Designing a minibinder against a viral HIRAN domain

The target was a HIRAN domain-containing protein from a viral metagenome, and the sequence used may represent just one domain of it.

Target sequence: MTDWVRVHGFHYNTYVQNFPVTSFLLAGVSNYKETIESIKIDDILEMEYEPLNLYDKNAIVIKRNSEICGYVPKDTMEKIVSFVPCRVKVIDKRLIKNGIYSLRVDIIL

Starting design, a minibinder of 66 residues: GPTDQDLRALEVAARKTARREIKEAVRRQGLKLSHEELAQVLFFGINAYVDRFMRALDRVLKRQAQ

In silico complex, binder last:
């Protein structure tokens, strides 16, 4: 059935070249140091579109309540967009340097 | 006609519906899927559902604009 391959329009190319992922590192965490410092392993965060984003109307933000924690990296967005919006769980937090952390989340299916 | 924002809201609603229905179907059938297997089923199932919905909607809206 060619229809399945064709009905994936935007996603057809991503399907062939981009398998889904359920875990990723947040982008932009250094801009939200106070919020990130209080985040703990197993915390539940929200993944949702940020349509008022001035730089990218398709941006996908990661939030704890109303506090921004970071964003889905551009190269990851097409691999997880099917799950938006959803909750994510913090599965790793590592100090990189000078109070700057990396934060990894897992999509809650 | 609907705005881009309206179409995004419909797309989001379709994703939420597809996710809920697929998970329920898997649960009702008693299928035991690993985390990775469920992610694949959801990813491709949601994409197929939403793509077909949005394409059908686009066809209807284009006909109404004629």
């Amino acid at each position: 059935m060619t229809d399945w391959v064709r009905v994936h329009g935007f996603h057809y190319n991503t399907y062939v070249q981009n398998f889904p992922v359920t875990s990723f590192l947040l982008a932009g965490v250094s801009n939200y140091k106070e919020t990130i410092e209080s985040i703990k392993i197993d915390d539940i965060l929200e993944m949702e579109y940020e349509p008022l984003n001035l730089y990218d109307k398709n941006a996908i933000v990661i939030k704890r309540n109303s506090e921004i924690c970071g964003y889905v990296p551009k190269d990851t967005m097409e691999k997880i967009v099917s799950f938006v919006p959803c909750r994510v769980k913090v599965i790793d937090k590592r100090l990189i340097k000078n109070g700057i952390y990396s934060l990894r989340v897992d999509i809650i299916l | 006609g609907p705005t881009d924002q309206d179409l995004r809201a419909l797309e989001v609603a379709a994703r939420k519906t597809a996710r809920r229905e697929i998970k329920e179907a898997v649960r009702r059938q008693g299928l035991k899927l690993s985390h990775e297997e469920l992610a694949q089923v959801l990813f491709f199932g949601i994409n197929a559902y939403v793509d077909r919905f949005m394409r059908a909607l686009d066809r209807v809206l284009k006909r109404q604009a004629q």

The site on the target centered on a short helix carrying Lys79 to Phe83 and the loop after it, including Pro85. Around these lay Tyr49 and Asn58, a patch formed by Tyr15, Phe19 and Pro20, and the last residue, Leu109. The binder's first helix faced Tyr49 and Pro85, while its second ran past Leu109, Phe19 and Ser82.

All structures and binding effects described here were computed, so however plausible, they remain predictions and were not measured. Each trial altered the working design, meaning the best one found up to that point, and was compared with it.

Trial 1 changed histidine 35 to arginine in the binder's second helix, and the model suggested that this enhanced recognition of the target. His35 had simply rested against the target's Leu109. Arginine kept that contact, formed a salt bridge with the target's Asp106, and hydrogen-bonded to Thr22 and to the backbone of both Thr22 and Ile107. Its greater reach probably brought polar partners within range. Arg35 entered the working design.

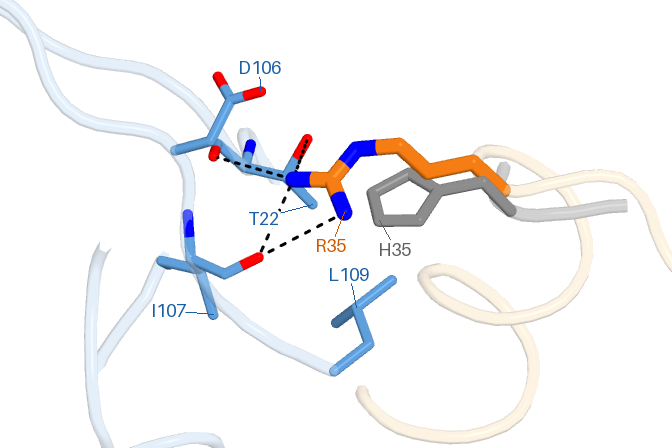
Histidine 35 to arginine beside the target's Thr22, Asp106, Ile107 and Leu109, with the old side chain gray, the new one orange and target residues blue, as in all the close-ups. Here and below, any dashes link polar atoms that lie close in one sampled model; some don't hold up in repeat predictions, and the text doesn't count them.

Trial 2 evaluated asparagine 47 to threonine, farther along the second helix, and the result was a far tighter predicted binder. Both side chains hydrogen-bonded to the target's Ser82, but with threonine the binder settled into a different position. Its Gln40 gained hydrogen bonds to the backbone of the target's Val16 and Phe19, and its Phe43 reached the target's Ile80. The compact threonine may have preserved the bond to Ser82 while letting the whole helix sit better. Thr47 was kept.

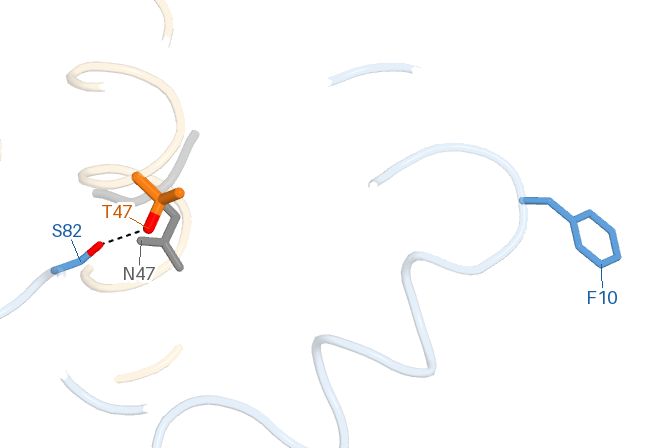
Asparagine 47 to threonine, with the target's Phe10 and Ser82.

Trial 3 combined lysine 16 to leucine, phenylalanine 44 to asparagine, alanine 48 to glutamine and arginine 55 to glutamate, and the computed effect on binding was favorable. In the first helix, Leu16 lay against the target's Pro85, as lysine had. In the second, Phe44 had covered the target's Val16 and Phe19, whereas Asn44 only grazed Tyr15 and Asn18. Position 48 had no lasting contact either way, and position 55 lost a faint touch on the target's Met1.

The binder's Gln40 also gave up its two new hydrogen bonds and its contact with the target's Pro20. These contacts did not explain the gain, and no single change could be credited. All four were carried forward.

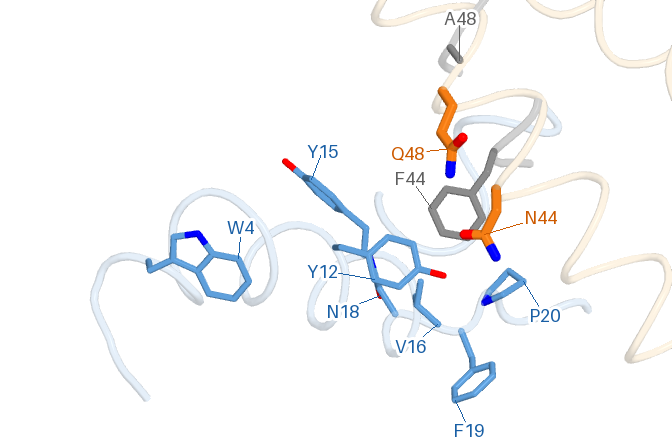
Phenylalanine 44 to asparagine and alanine 48 to glutamine, with target residues including Tyr15, Val16, Asn18 and Phe19.

Trial 4 changed arginine 15 to glutamine in the first helix, which seemed to hurt predicted binding badly. Arg15 had lain against the target's Tyr49, Val81 and Ser82 while hydrogen-bonding to Tyr49 and the backbone of Val84. Glutamine bonded to the backbone of Val81 and Val84 and still touched Ser82, but lost Tyr49. The binder moved, picking up contacts with the target's Trp4 and Asn18 while its Phe43 left the target's Ile80. The shorter, neutral side chain apparently could not bridge the site as arginine did, and Arg15 stayed.

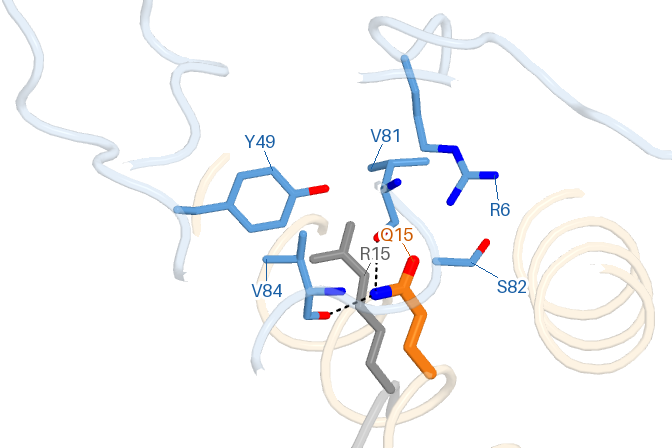
Arginine 15 to glutamine, with the target's Arg6, Tyr49, Val81, Ser82 and Val84.

Trial 5 changed glutamate 11 to aspartate, also in the first helix, and the model indicated severely hindered recognition. The variant could not be placed on the target with confidence. Glu11 had made no persistent contact with the target, so no lost interaction accounted for this. Aspartate has the same charge but favors helices less, and it may have unsettled the binder itself. The working design kept glutamate.

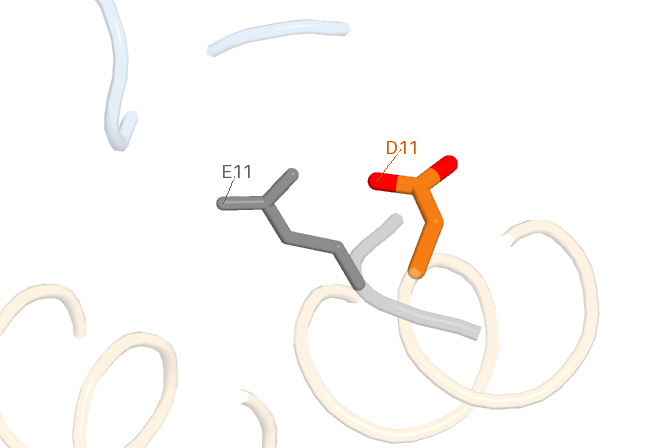
Glutamate 11 to aspartate, with the variant laid onto the earlier design's pose and no target residue near enough to draw.

In trial 6, valine 12 to threonine gave a looser predicted binder than the working design. Val12 had fitted against the rings of the target's Tyr49 and Pro85, while threonine touched only Pro85. The binder's Arg15 also lost its bond to the target's Val84 backbone, and its Arg19 traded the backbone of Phe83 for that of Ile108. Threonine resembles valine in shape but has a hydroxyl in place of a methyl, which probably suited this nonpolar spot poorly. Valine was retained.

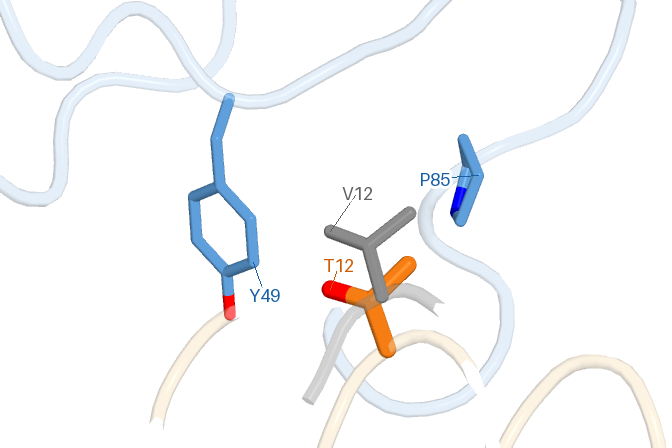
Valine 12 to threonine, with the target's Tyr49 and Pro85.

For leucine 16 to glutamate, in trial 7, the computed effect was unfavorable. Both residues lay against the target's Pro85, so the contacts alone did not explain the difference. A proline ring offers a carboxylate no hydrogen bond or opposite charge, and leucine's hydrocarbon was plausibly the better neighbor. Leu16 remained, although this comparison did not establish that it beat the original lysine.

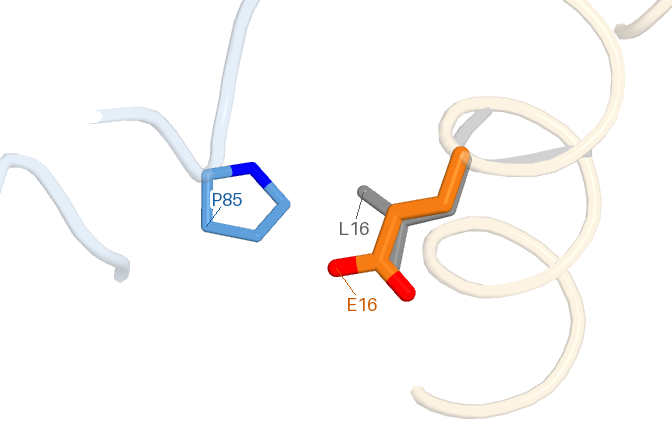
Leucine 16 to glutamate, with the target's Pro85.

Trial 8 changed aspartate 51 to alanine in the second helix, which seemed to matter little for predicted binding. Asp51 had no regular partner on the target, whereas alanine touched the target's Tyr12. The binder shifted, bringing its Leu7 against the target's His8 and its Glu11 against Tyr12, with a hydrogen bond. Additional contacts thus did not necessarily make a better design, and the change was not adopted.

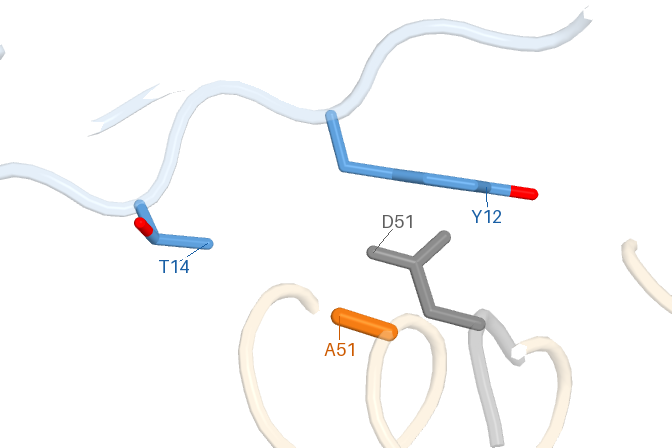
Aspartate 51 to alanine, with the target's Tyr12 and Thr14.

Trial 9 changed arginine 19 to leucine in the first helix, and the model suggested that recognition suffered greatly. Arg19 had hydrogen-bonded to the backbone of the target's Phe83 and Pro85. With leucine, no reliable arrangement of the complex emerged. Backbone carbonyl oxygens need hydrogen-bond donors, which arginine supplies and a leucine side chain lacks, so the loss of these bonds was a likely cause. Arg19 stayed.

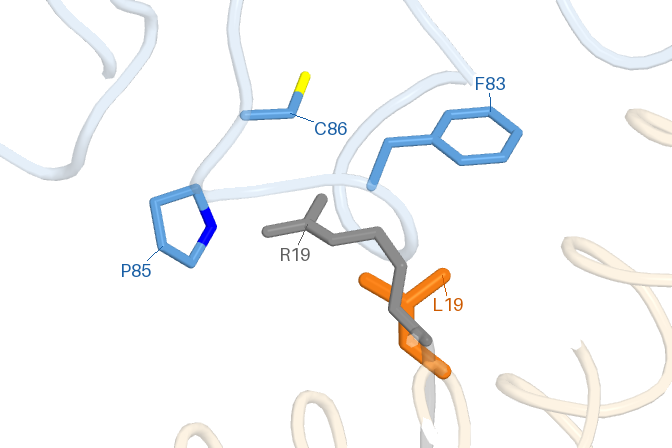
Arginine 19 to leucine, with the target's Phe83, Pro85 and Cys86.

Trial 10 examined glutamine 40 to aspartate in the second helix, and the variant was expected to bind more loosely. Gln40 had leaned on the target's Phe19. Aspartate gave up that contact and hydrogen-bonded to the target's Gln17 instead. Being shorter and charged, it was probably less able to cover an aromatic ring, and the new bond did not appear to compensate. Glutamine was kept.

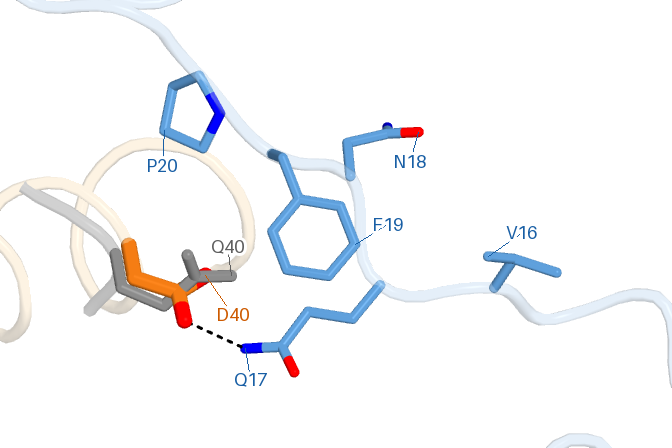
Glutamine 40 to aspartate, with the target's Val16 through Pro20.

In trial 11, arginine 15 to tyrosine had a strongly unfavorable predicted effect. Arginine's contacts with the target's Tyr49, Val81, Ser82 and Val84 gave way to a complex too uncertain to interpret. Tyrosine is large and can donate a hydrogen bond, but it is rigid and uncharged. Together with the glutamine result, this suggested that the position needed arginine's combination of reach, flexibility and a charged tip. The working design was unchanged.

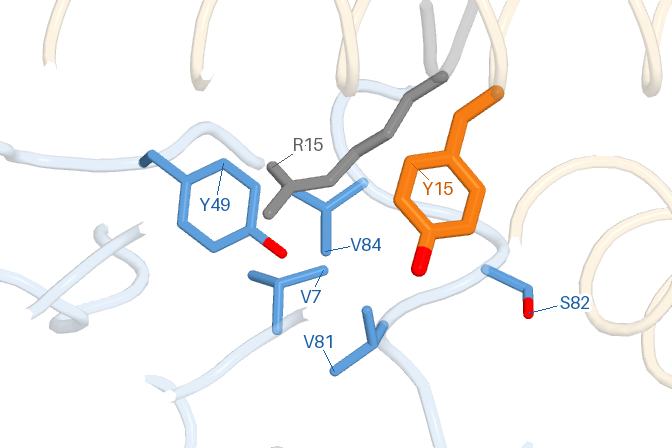
Arginine 15 to tyrosine, with the target's Val7, Tyr49, Val81, Ser82 and Val84.

Trial 12 brought together arginine 8 to lysine, arginine 15 to tyrosine, leucine 38 to glutamate and threonine 47 to leucine, a set that appeared to harm modelled binding severely. The original residues had engaged the target at Tyr49 and Asn58, around Val81, at Leu109 and at Ser82, respectively. The variant had no dependable placement. Since tyrosine at binder position 15 had done this alone, the other three changes could not be judged individually. None was carried forward.

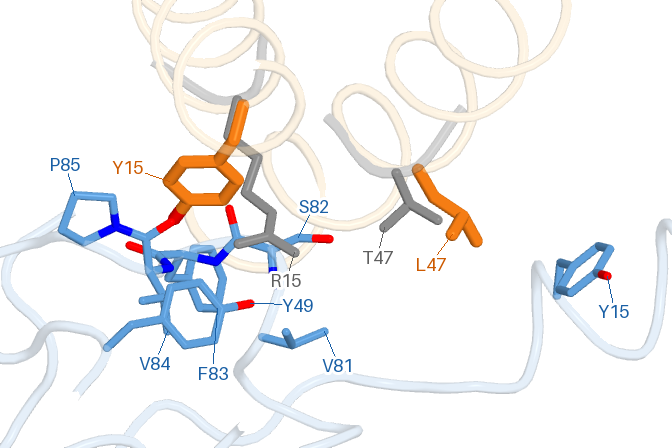
Arginine 15 to tyrosine and threonine 47 to leucine, with the variant laid onto the earlier design's pose near the target's Tyr15, Tyr49 and Val81 through Pro85.

Trial 13 changed arginine 8 to alanine in the first helix, and the model pointed to poorer recognition. Arg8 had rested against the target's Tyr49 and hydrogen-bonded to Asn58, while alanine maintained no contact with the target. The binder's Arg19 also exchanged its bonds to the target's Phe83 and Pro85 for one to the Ile108 backbone. The long side chain at position 8 may therefore have helped hold the helix in place, and it was retained.

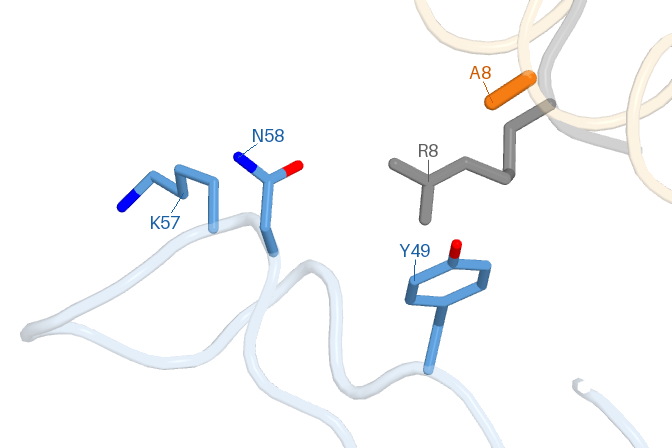
Arginine 8 to alanine, with the target's Tyr49, Lys57 and Asn58.

Trial 14 tested arginine 35 to threonine, alanine 39 to leucine, glutamine 40 to valine and phenylalanine 43 to methionine, all in the second helix, and produced a much looser predicted binder. Thr35 lost all of arginine's contacts. Leu39 added the target's Phe83 to its contact with Leu109, and Val40 added the target's Pro20 to Phe19. Met43 kept the target's Pro20 and Phe83 but lost Lys79, Ile80 and Ser82, which the broad phenylalanine ring had covered.

The binder moved as well. Its Leu38 left the target's Leu109, while its Arg19 and Glu36 met the target's Leu109 and Phe19, respectively. This trial could not apportion the blame, and all four changes were set aside.

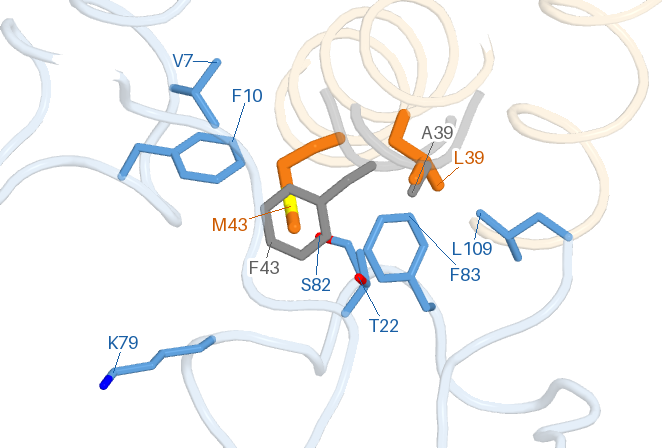
Phenylalanine 43 to methionine and alanine 39 to leucine, with target residues including Thr22, Lys79, Ser82, Phe83 and Leu109.

Trial 15 made the change of alanine 39 to leucine alone, and its computed effect was strongly unfavorable. Alanine had touched just the target's Leu109, whereas leucine also reached Pro20, Thr22 and Phe83. However, the binder's Phe43 lost the target's Ile80 and Ser82, and its Lys23 lost a hydrogen bond to the Leu109 backbone. The larger side chain probably acted as a wedge, gaining contacts at its neighbors' expense. This change alone might have accounted for the previous result. Ala39 stayed.

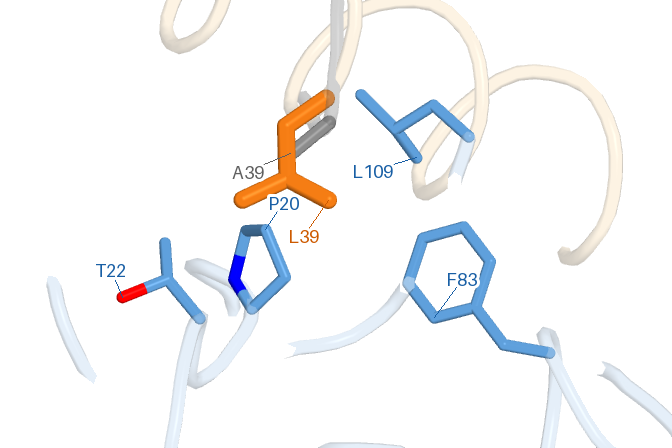
Alanine 39 to leucine, with the target's Pro20, Thr22, Phe83 and Leu109.

Trial 16 changed isoleucine 46 to leucine in the second helix, which seemed to weaken predicted binding greatly. Both isomers touched the target's Ser82, but the binder was repositioned, and its Arg15 lost the target's Tyr49, including the hydrogen bond, as well as Val81. Isoleucine branches closer to the backbone than leucine does, and that shape may have supported the alignment Arg15 needed. Isoleucine was kept.

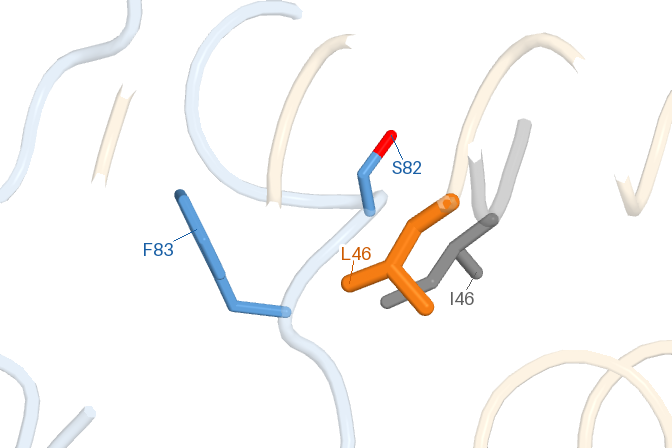
Isoleucine 46 to leucine, with the target's Ser82 and Phe83.

Trial 17 changed arginine 35 to tyrosine, and the model suggested that recognition was about the same. Tyrosine lay against the target's Thr22 and Leu109 and kept the hydrogen bond to the Ile107 backbone, but lost the Asp106 salt bridge and the bonding to Thr22. The salt bridge therefore appeared dispensable. Arginine and tyrosine both reached Ile107, which neither histidine nor threonine had done, and this may have been the more important feature. Arg35 remained.

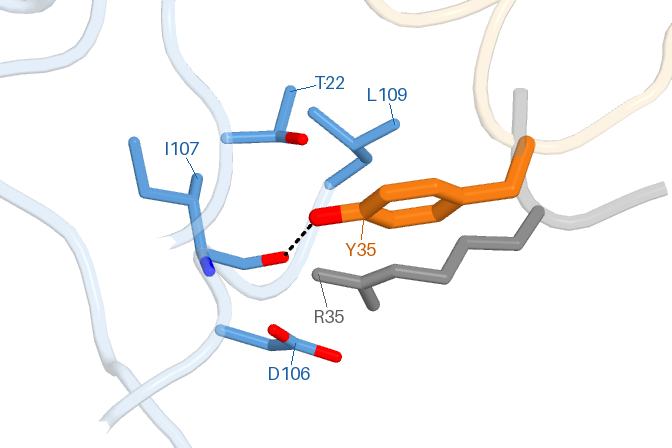
Arginine 35 to tyrosine, with the target's Thr22, Asp106, Ile107 and Leu109.

The best design overall was the one reached in trial 3, carrying Leu16, Arg35, Asn44, Thr47, Gln48 and Glu55. It was predicted to bind far better than the starting design, with a confidently modelled interface.

Final design: GPTDQDLRALEVAARLTARREIKEAVRRQGLKLSREELAQVLFNGITQYVDRFMEALDRVLKRQAQ

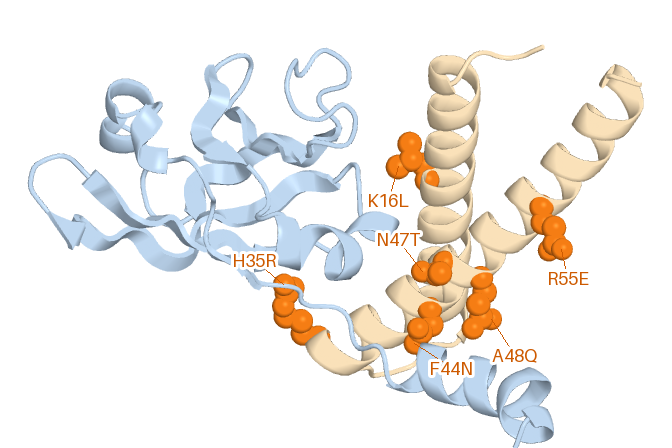
The whole final complex, with the target pale blue, the binder pale orange and the side chains that differ from the start as orange spheres.

On the binder's first helix, the predictions favored arginines at three positions: 15 to bridge the target's Tyr49 and the Val81 to Val84 stretch, 19 to bond with the backbone at Phe83 and Pro85, and 8 to reach Tyr49 and Asn58. Among these, nonpolar Val12 and Leu16 suited the target's Pro85 surface better than the polar replacements tried.

On the second helix, the predictions favored a long hydrogen-bond donor at 35, a small residue at 39, glutamine over aspartate at 40, and the branched Ile46 and Thr47 beside the target's Ser82. The binder's Phe43 covered the target's central helix, while its Lys23, Leu38 and Leu42 surrounded the target's Leu109, though none of these was tested alone. The changes to avoid, by these predictions, were replacing Arg15 or Arg19, crowding position 39, and assuming that close substitutes were safe, as with aspartate at 11 or leucine at 46.